The target was the bacterial thiosulfate sulfurtransferase GlpE: MSDSAVAIESISPTDAWAIMQSEPGVTLIDVRSDMEFLMIGHPRGAVNVPWIDAPDWVVNVNFVANVRKALLGRVSAKGRRSSPVFLICRSGNRSLDAAEALASDGLSDISVIEGGFEGPLDDAHHRNTVAGWRFEDLPWEQC

The starting design was a 64-residue minibinder: SDNLSPAERRAEMERENAKLLAAMRAIVRSPDGGAELRRRLRSLSERATAFYDRRFPNDDAPEQ

The predicted pose of the binder on its target:
Amino acid sequence: MSDSAVAIESISPTDAWAIMQSEPGVTLIDVRSDMEFLMIGHPRGAVNVPWIDAPDWVVNVNFVANVRKALLGRVSAKGRRSSPVFLICRSGNRSLDAAEALASDGLSDISVIEGGFEGPLDDAHHRNTVAGWRFEDLPWEQC
Amino acid sequence: SDNLSPAERRAEMERENAKLLAAMRAIVRSPDGGAELRRRLRSLSERATAFYDRRFPNDDAPEQ
Repeated sequence: MSDSAVAIESISPTDAWAIMQSEPGVTLIDVRSDMEFLMIGHPRGAVNVPWIDAPDWVVNVNFVANVRKALLGRVSAKGRRSSPVFLICRSGNRSLDAAEALASDGLSDISVIEGGFEGPLDDAHHRNTVAGWRFEDLPWEQC
Repeated sequence: SDNLSPAERRAEMERENAKLLAAMRAIVRSPDGGAELRRRLRSLSERATAFYDRRFPNDDAPEQ
């Protein structure tokens, strides 16, 4: 069966935040390592499911199962399968890989957050100055 | 001009990660609040950002 037709959408941080406020079934998943989530900070309301983490720094073989557990816990009372899943990483690359793994497992309605949490390095080697959740001045937390 | 082997670099990265974790635990357990807490959390965030720039040096590159 060719199911690669599942669309992975791209969405701005501001648009994602607005949808999250109006649609309680939406889950924002931060696929960064747990230490990035805790120490650098993360979007308010995000659930951390690491794609790559310490100590081995390779793709987590349980990633898809862990995402599905997180989604089940949030939408199981409604029984909906059409609620959007938003993925965020540091600057965009890891969330694309994570989205493809989820789509390959049959998850639909996946959007990746443009620019990630911190965005790319600028010419002065700083982040949060070009793109991303923090650049767009959206609510975020540490710890 | 870095003389570290890949294994030595990995060990250095793990030691730095442990230091960041210890710093975070110290901040969380501290009775400090207000401006000092915010200053310590901002400093921790900057240190972590620098660490993860080294851990994921190709994060910003296009996928390929």

The site on GlpE comprised a helical stretch bearing the nonpolar M35, L38, M39 and I40, with loops contributing W57, R90, S91, R127, Q142 and C143, among others. All structures and binding outcomes here were computed, and none was measured. The starting design could not be placed reliably on the target, and each trial edited the current lead, the best design up to that point.

## Trial 1: L44R

The predicted affinity for L44R, in binder helix 2, was compromised. Neither version had a reliable pose, so no contact could explain why a charged arginine fared worse than leucine. L44 was retained.

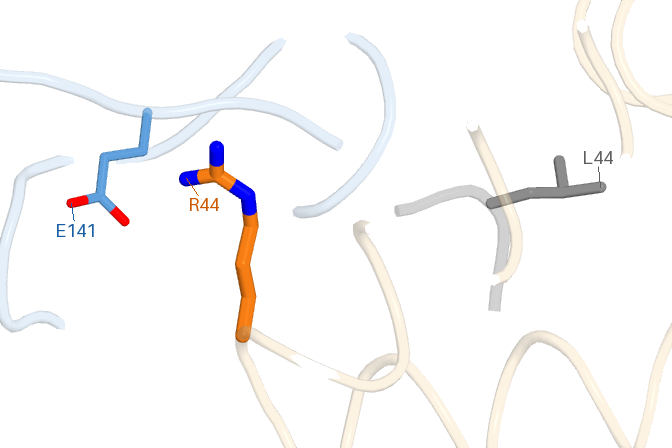
L44R is shown near target E141, with the old side chain gray, the new one orange and the target residue blue. Here and below, any dashes link polar atoms that lie close in one sampled model; the text counts only contacts that most of the models share.

## Trial 2: L41S

With L41S swapped into helix 2, the binder was predicted to bind much like the current lead. Its placement remained uncertain with the small, polar serine, and the edit was dropped.

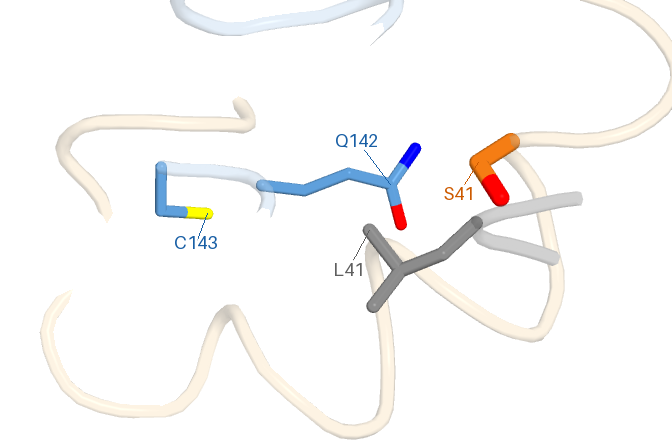
L41S is shown with target Q142 and C143.

## Trial 3: S45Q

As for S45Q, also in helix 2, the binder ended up with better predicted binding. A defined pose emerged, in which Q45 lay against target I40 and hydrogen-bonded to its backbone. The longer glutamine probably reached a backbone group that serine could not. This variant became the current lead.

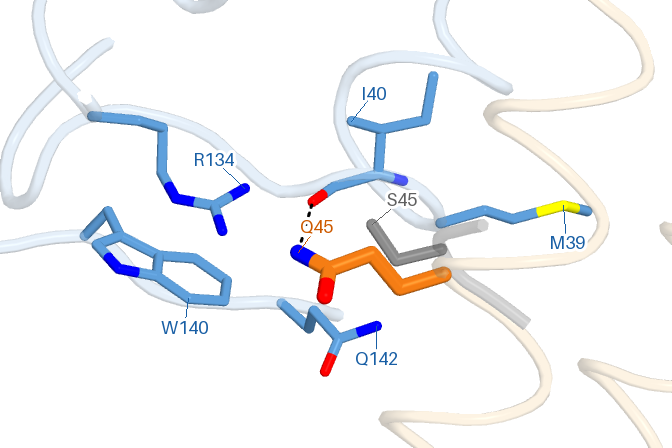
S45Q is shown with target M39, I40, R134, W140 and Q142.

## Trial 4: D53E

D53E was evaluated for its effect on binding, and the prediction was strongly unfavorable. In helix 2, D53 had formed salt bridges with target R90 and R127, whereas the variant had no dependable pose. Glutamate keeps the charge but adds a methylene, suggesting that the position of the carboxylate mattered. D53 stayed.

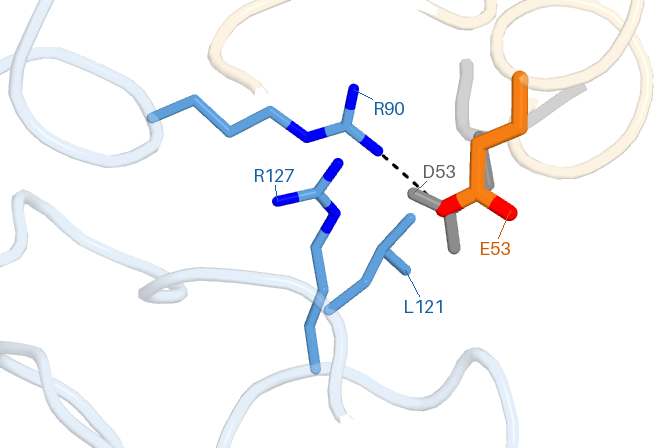
D53E is shown with target R90, L121 and R127.

## Trial 5: L41H and P62F

Versus the current lead, the variant with L41H and P62F was predicted to be about as good a binder. H41 gave up the leucine's contacts with target Q142, while F62, at a previously unengaged loop position, met target G92 and N93. The pose shifted: binder M24 and R25 gained contact with target M35, but Q45 lost its hydrogen bond, among other changes. Gains and losses may have cancelled, and neither edit was kept.

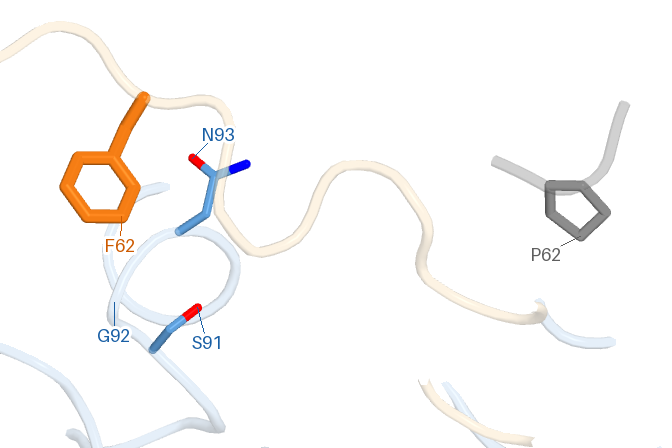
P62F is shown with target S91, G92 and N93.

## Trial 6: Q45M

Predicted affinity for Q45M was severely compromised. Q45 had hydrogen-bonded to the backbone of target I40, and the variant could no longer be placed reliably. Methionine has similar reach but no amide. Together with the earlier serine, this suggested that the position needed both length and hydrogen bonding. Q45 was retained.

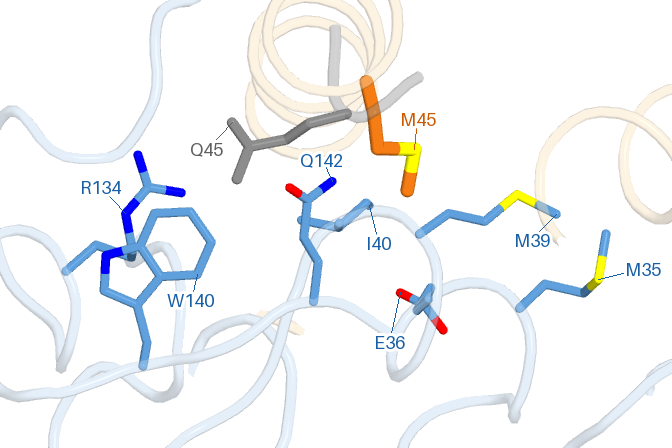
Q45M is overlaid on the earlier pose, near target M39, I40 and R134.

## Trial 7: L21Y

Swapping in L21Y gave a far stronger predicted binder. From helix 1, leucine had contacted only target M35. Tyrosine kept that contact, extended to target M39, and hydrogen-bonded to target D34 and the M35 backbone. A ring tipped with a hydroxyl appeared well suited to methionines bordered by polar groups. The edit joined S45Q in the current lead.

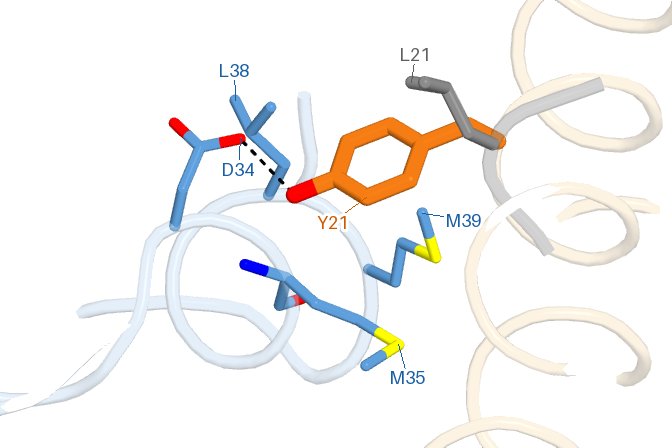
L21Y is shown with target D34, M35, L38 and M39.

## Trial 8: T49I

As for T49I, the binder was predicted to bind far worse. T49 in helix 2 had only grazed target I40 and E118, yet isoleucine left no trustworthy pose. Such light contacts did not explain the size of the loss, although a larger nonpolar group may have been unwelcome beside the glutamate. T49 stayed.

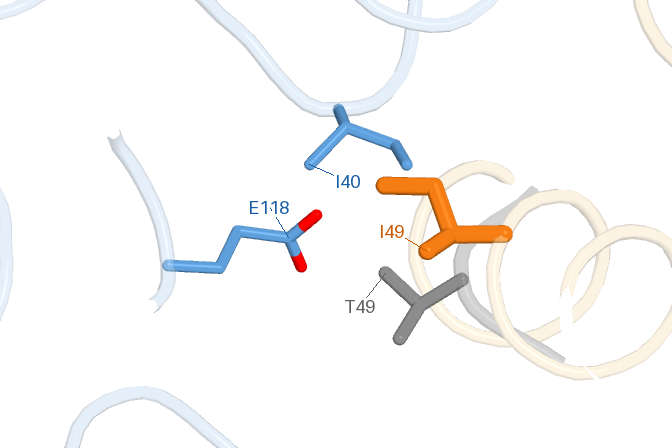
T49I is overlaid on the earlier pose, near target I40 and E118.

## Trial 9: N58G

N58G was evaluated next, and its computed effect on binding was neutral. The loop asparagine had brushed target N93, and glycine made no consistent contact. Neighboring binder D59 lost its links to target R90, S91 and R127, and the contacts did not reveal why that cost so little. The edit was not adopted.

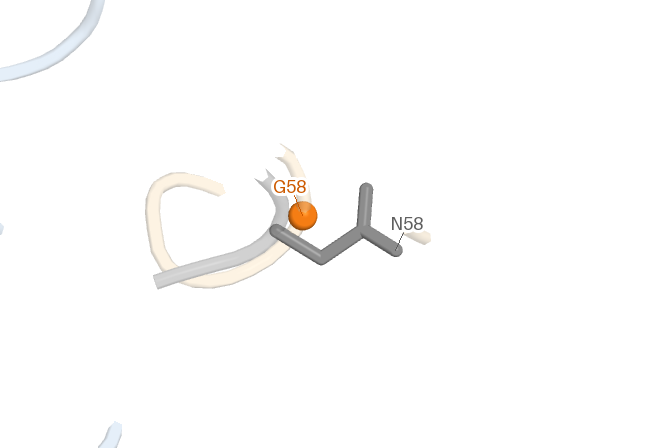
N58G is shown with no target residue close enough to draw.

## Trial 10: L41K

Versus the current lead, L41K was predicted to be the weaker binder. Lysine preserved both the packing and the main-chain hydrogen bond to target Q142. Elsewhere, binder Y21 lost its hydrogen bond to the target M35 backbone, and binder M24 and A48 lost some packing. These losses may have outweighed gains such as a hydrogen bond from binder T49 to target E118. L41 was retained.

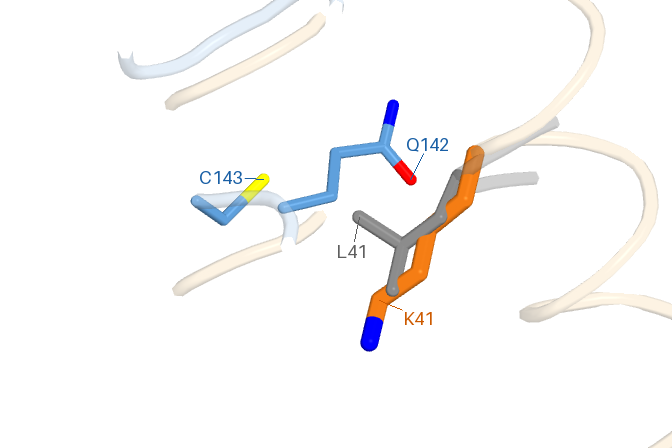
L41K is shown with target Q142 and C143.

## Trial 11: V28W

Predicted affinity for V28W was essentially unaltered. Valine and tryptophan alike made only glancing contact from helix 1 with target C143, and binder P62 lost contact with target W57. Position 28 probably lay at the rim, where extra bulk found little to cover. The current lead stood.

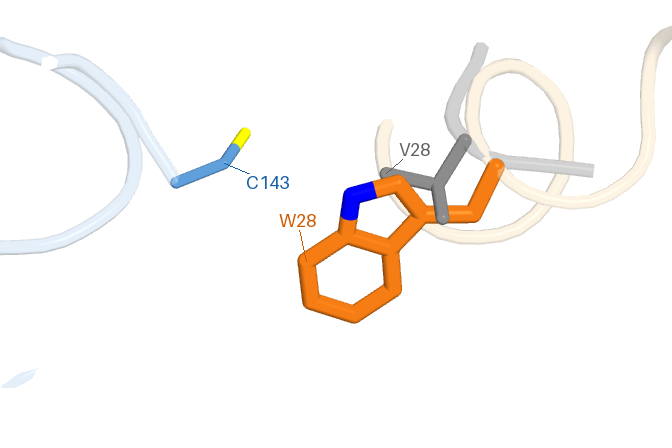
V28W is shown with target C143.

## Trial 12: D59W

Swapping in D59W produced a far weaker predicted binder. The loop aspartate had formed salt bridges with target R90 and R127 and a hydrogen bond with target S91. With tryptophan, no reliable pose remained, which could have reflected the missing charge, the added bulk or both. The edit was rejected.

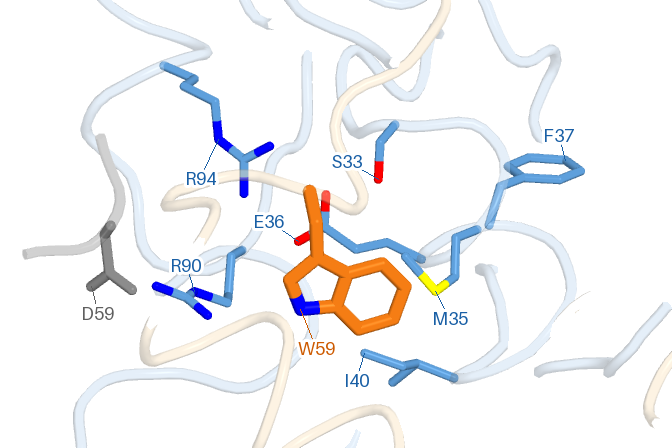
D59W is overlaid on the earlier pose, near target E36, R90 and R94.

## Trial 13: Y52Q

As for Y52Q, modelled binding ended up much worse. Y52 in helix 2 had hydrogen-bonded to target S33 while resting against target M35, E36 and W57. The variant's placement was uncertain. Glutamine can also form hydrogen bonds, but presumably could not replace the ring's broad surface and reach. Y52 stayed.

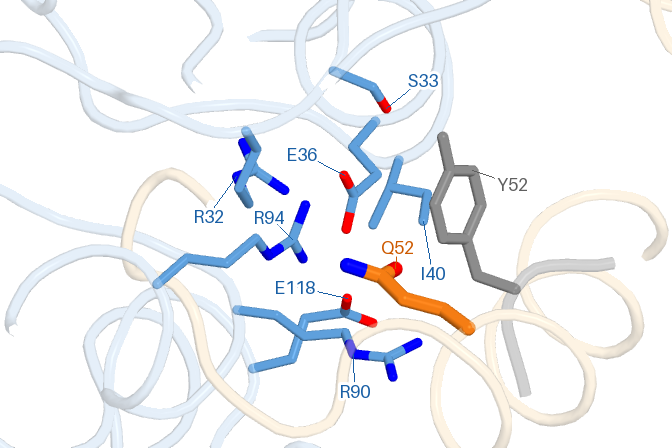
Y52Q is overlaid on the earlier pose, near target S33, E36 and I40.

## Trial 14: D59G

D59G was assessed for binding, and the computed call was strongly unfavorable. Glycine removed the carboxylate that had engaged target R90, S91 and R127, and the pose was no longer defined. Since a very small and a very large replacement both fared badly, loss of the aspartate was a likelier cause than crowding alone. D59 was retained.

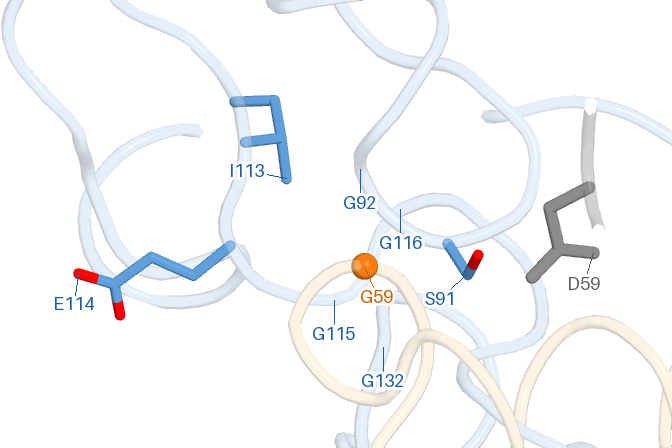
D59G is overlaid on the earlier pose, near target S91, G92 and E114.

## Trial 15: A61M

Against the current lead, A61M was predicted to be a comparable binder. The loop alanine had touched target I52, and methionine also reached target W57 and R94. The wider contact brought no clear benefit, perhaps because ordering a flexible side chain near the chain end carries a cost. The edit was not kept.

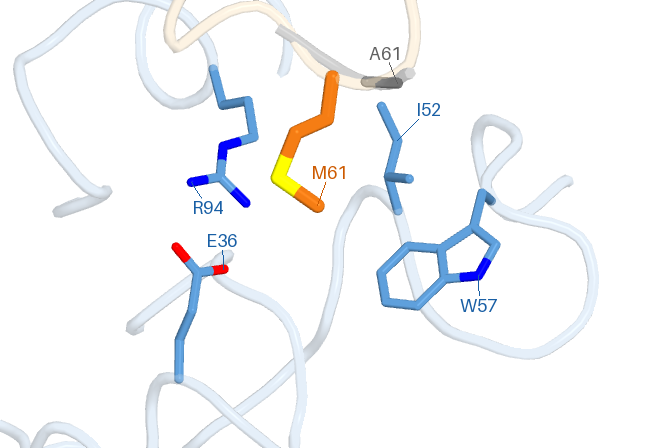
A61M is shown with target E36, I52, W57 and R94.

## Trial 16: D53W and F56V

Predicted affinity for D53W with F56V was heavily compromised. D53 had paired with target R90 and R127, while loop residue F56 had leaned on target W57 and hydrogen-bonded to R90 through its own backbone. The variant had no reliable pose. The earlier D53E result made position 53 a plausible cause, but the share of F56V could not be separated. Both edits were dropped.

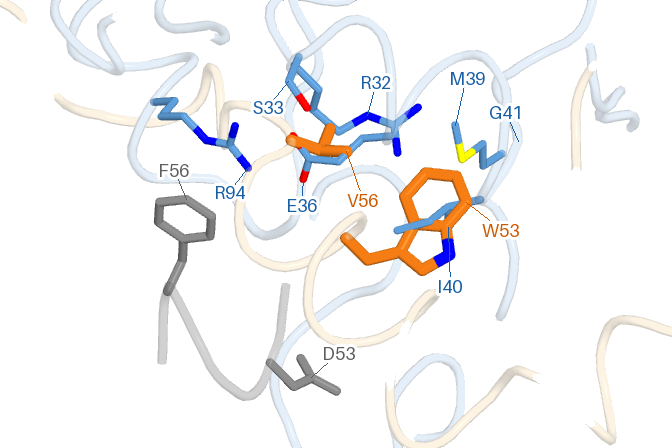
D53W and F56V are overlaid on the earlier pose, near target S33, E36, I40 and R94.

## Trial 17: N17Q and P62L

With N17Q and P62L swapped in, the design became a stronger predicted binder. In helix 1, N17 had skimmed target M35, A54 and W57, whereas Q17 settled against M35. In the loop, L62 lost the contact that proline had made with target W57. Closer packing on M35 may have helped, but neither edit was tested alone. Both were carried into the current lead.

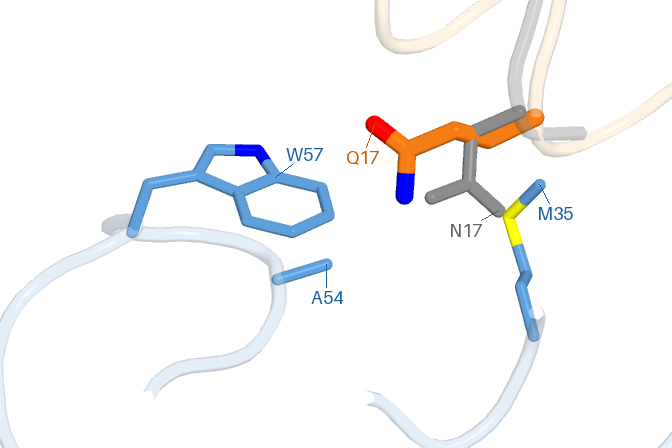
N17Q is shown with target M35, A54 and W57.

## Trial 18: Q64S

As for Q64S, the binder was predicted to bind about as well as before. Neither residue held a lasting target contact from the end of the chain. Binder D60 gained hydrogen bonds to the backbone of target G92 and N93 without evident benefit, and Q64 was retained.

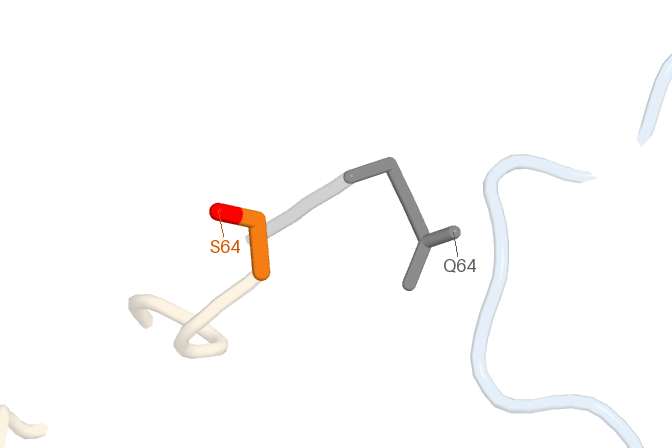
Q64S is shown with no target residue close enough to draw.

## Trial 19: L41K and Q45M

L41K and Q45M were evaluated together, and the predicted effect on binding was strongly unfavorable. L41 and Q45 had tied helix 2 to target Q142 and I40, respectively, and the variant could not be positioned with confidence. Q45M alone had done similar damage in an earlier lead, so loss of the amide was probably sufficient. Neither edit was kept.

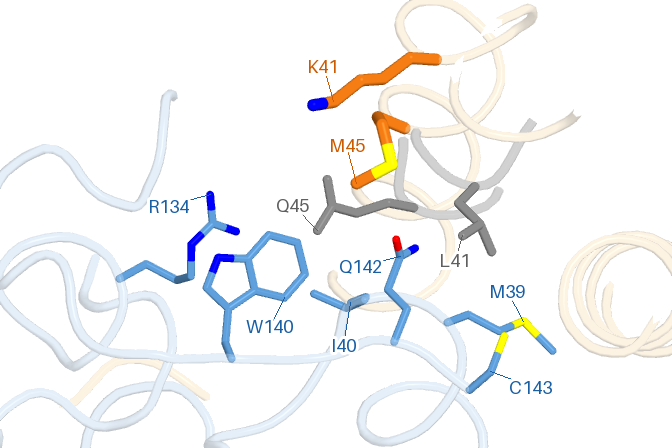
L41K and Q45M are overlaid on the earlier pose, near target I40, Q142 and C143.

## The final design and what the predictions favored

The best design came from trial 17, carried N17Q, L21Y, S45Q and P62L, and was predicted to bind far better than the start, with a confidently modelled interface.

Its sequence was: SDNLSPAERRAEMEREQAKLYAAMRAIVRSPDGGAELRRRLRSLQERATAFYDRRFPNDDALEQ

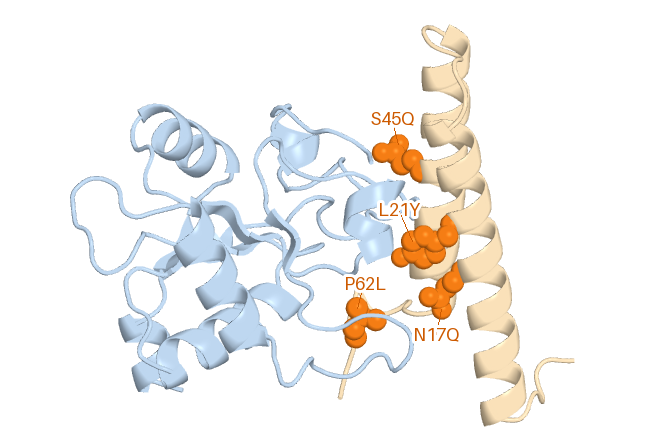
The final complex is shown with the target pale blue, the binder pale orange and the side chains that differ from the start as orange spheres.

The predictions favored a binder that covered target M35 and M39 with mostly nonpolar and aromatic side chains, supplied by Q17, L20, Y21 and M24 in helix 1 and L44, A48, F51 and Y52 in helix 2. Tyrosine suited positions 21 and 52, where it combined packing with hydrogen bonds to target D34 and S33, respectively. Binder M13, Y52 and F56 also lay against target W57.

The favored polar residues were glutamine at binder position 45, reaching the backbone of target I40, and aspartate at 53 and 59, facing the target's arginines. In the final model, binder D53 bridged target R90 and R127, D59 paired with R127, and binder D60 hydrogen-bonded to target S91.

The predictions argued against lengthening the binder's acid at 53, removing the acid at 59, or losing the amide at 45 or the ring at 52. They also disfavored isoleucine at 49, lysine at 41 and, in the starting design, arginine at 44. Larger side chains at 28 and 61, or smaller ones at 58 and 64, offered no clear predicted gain.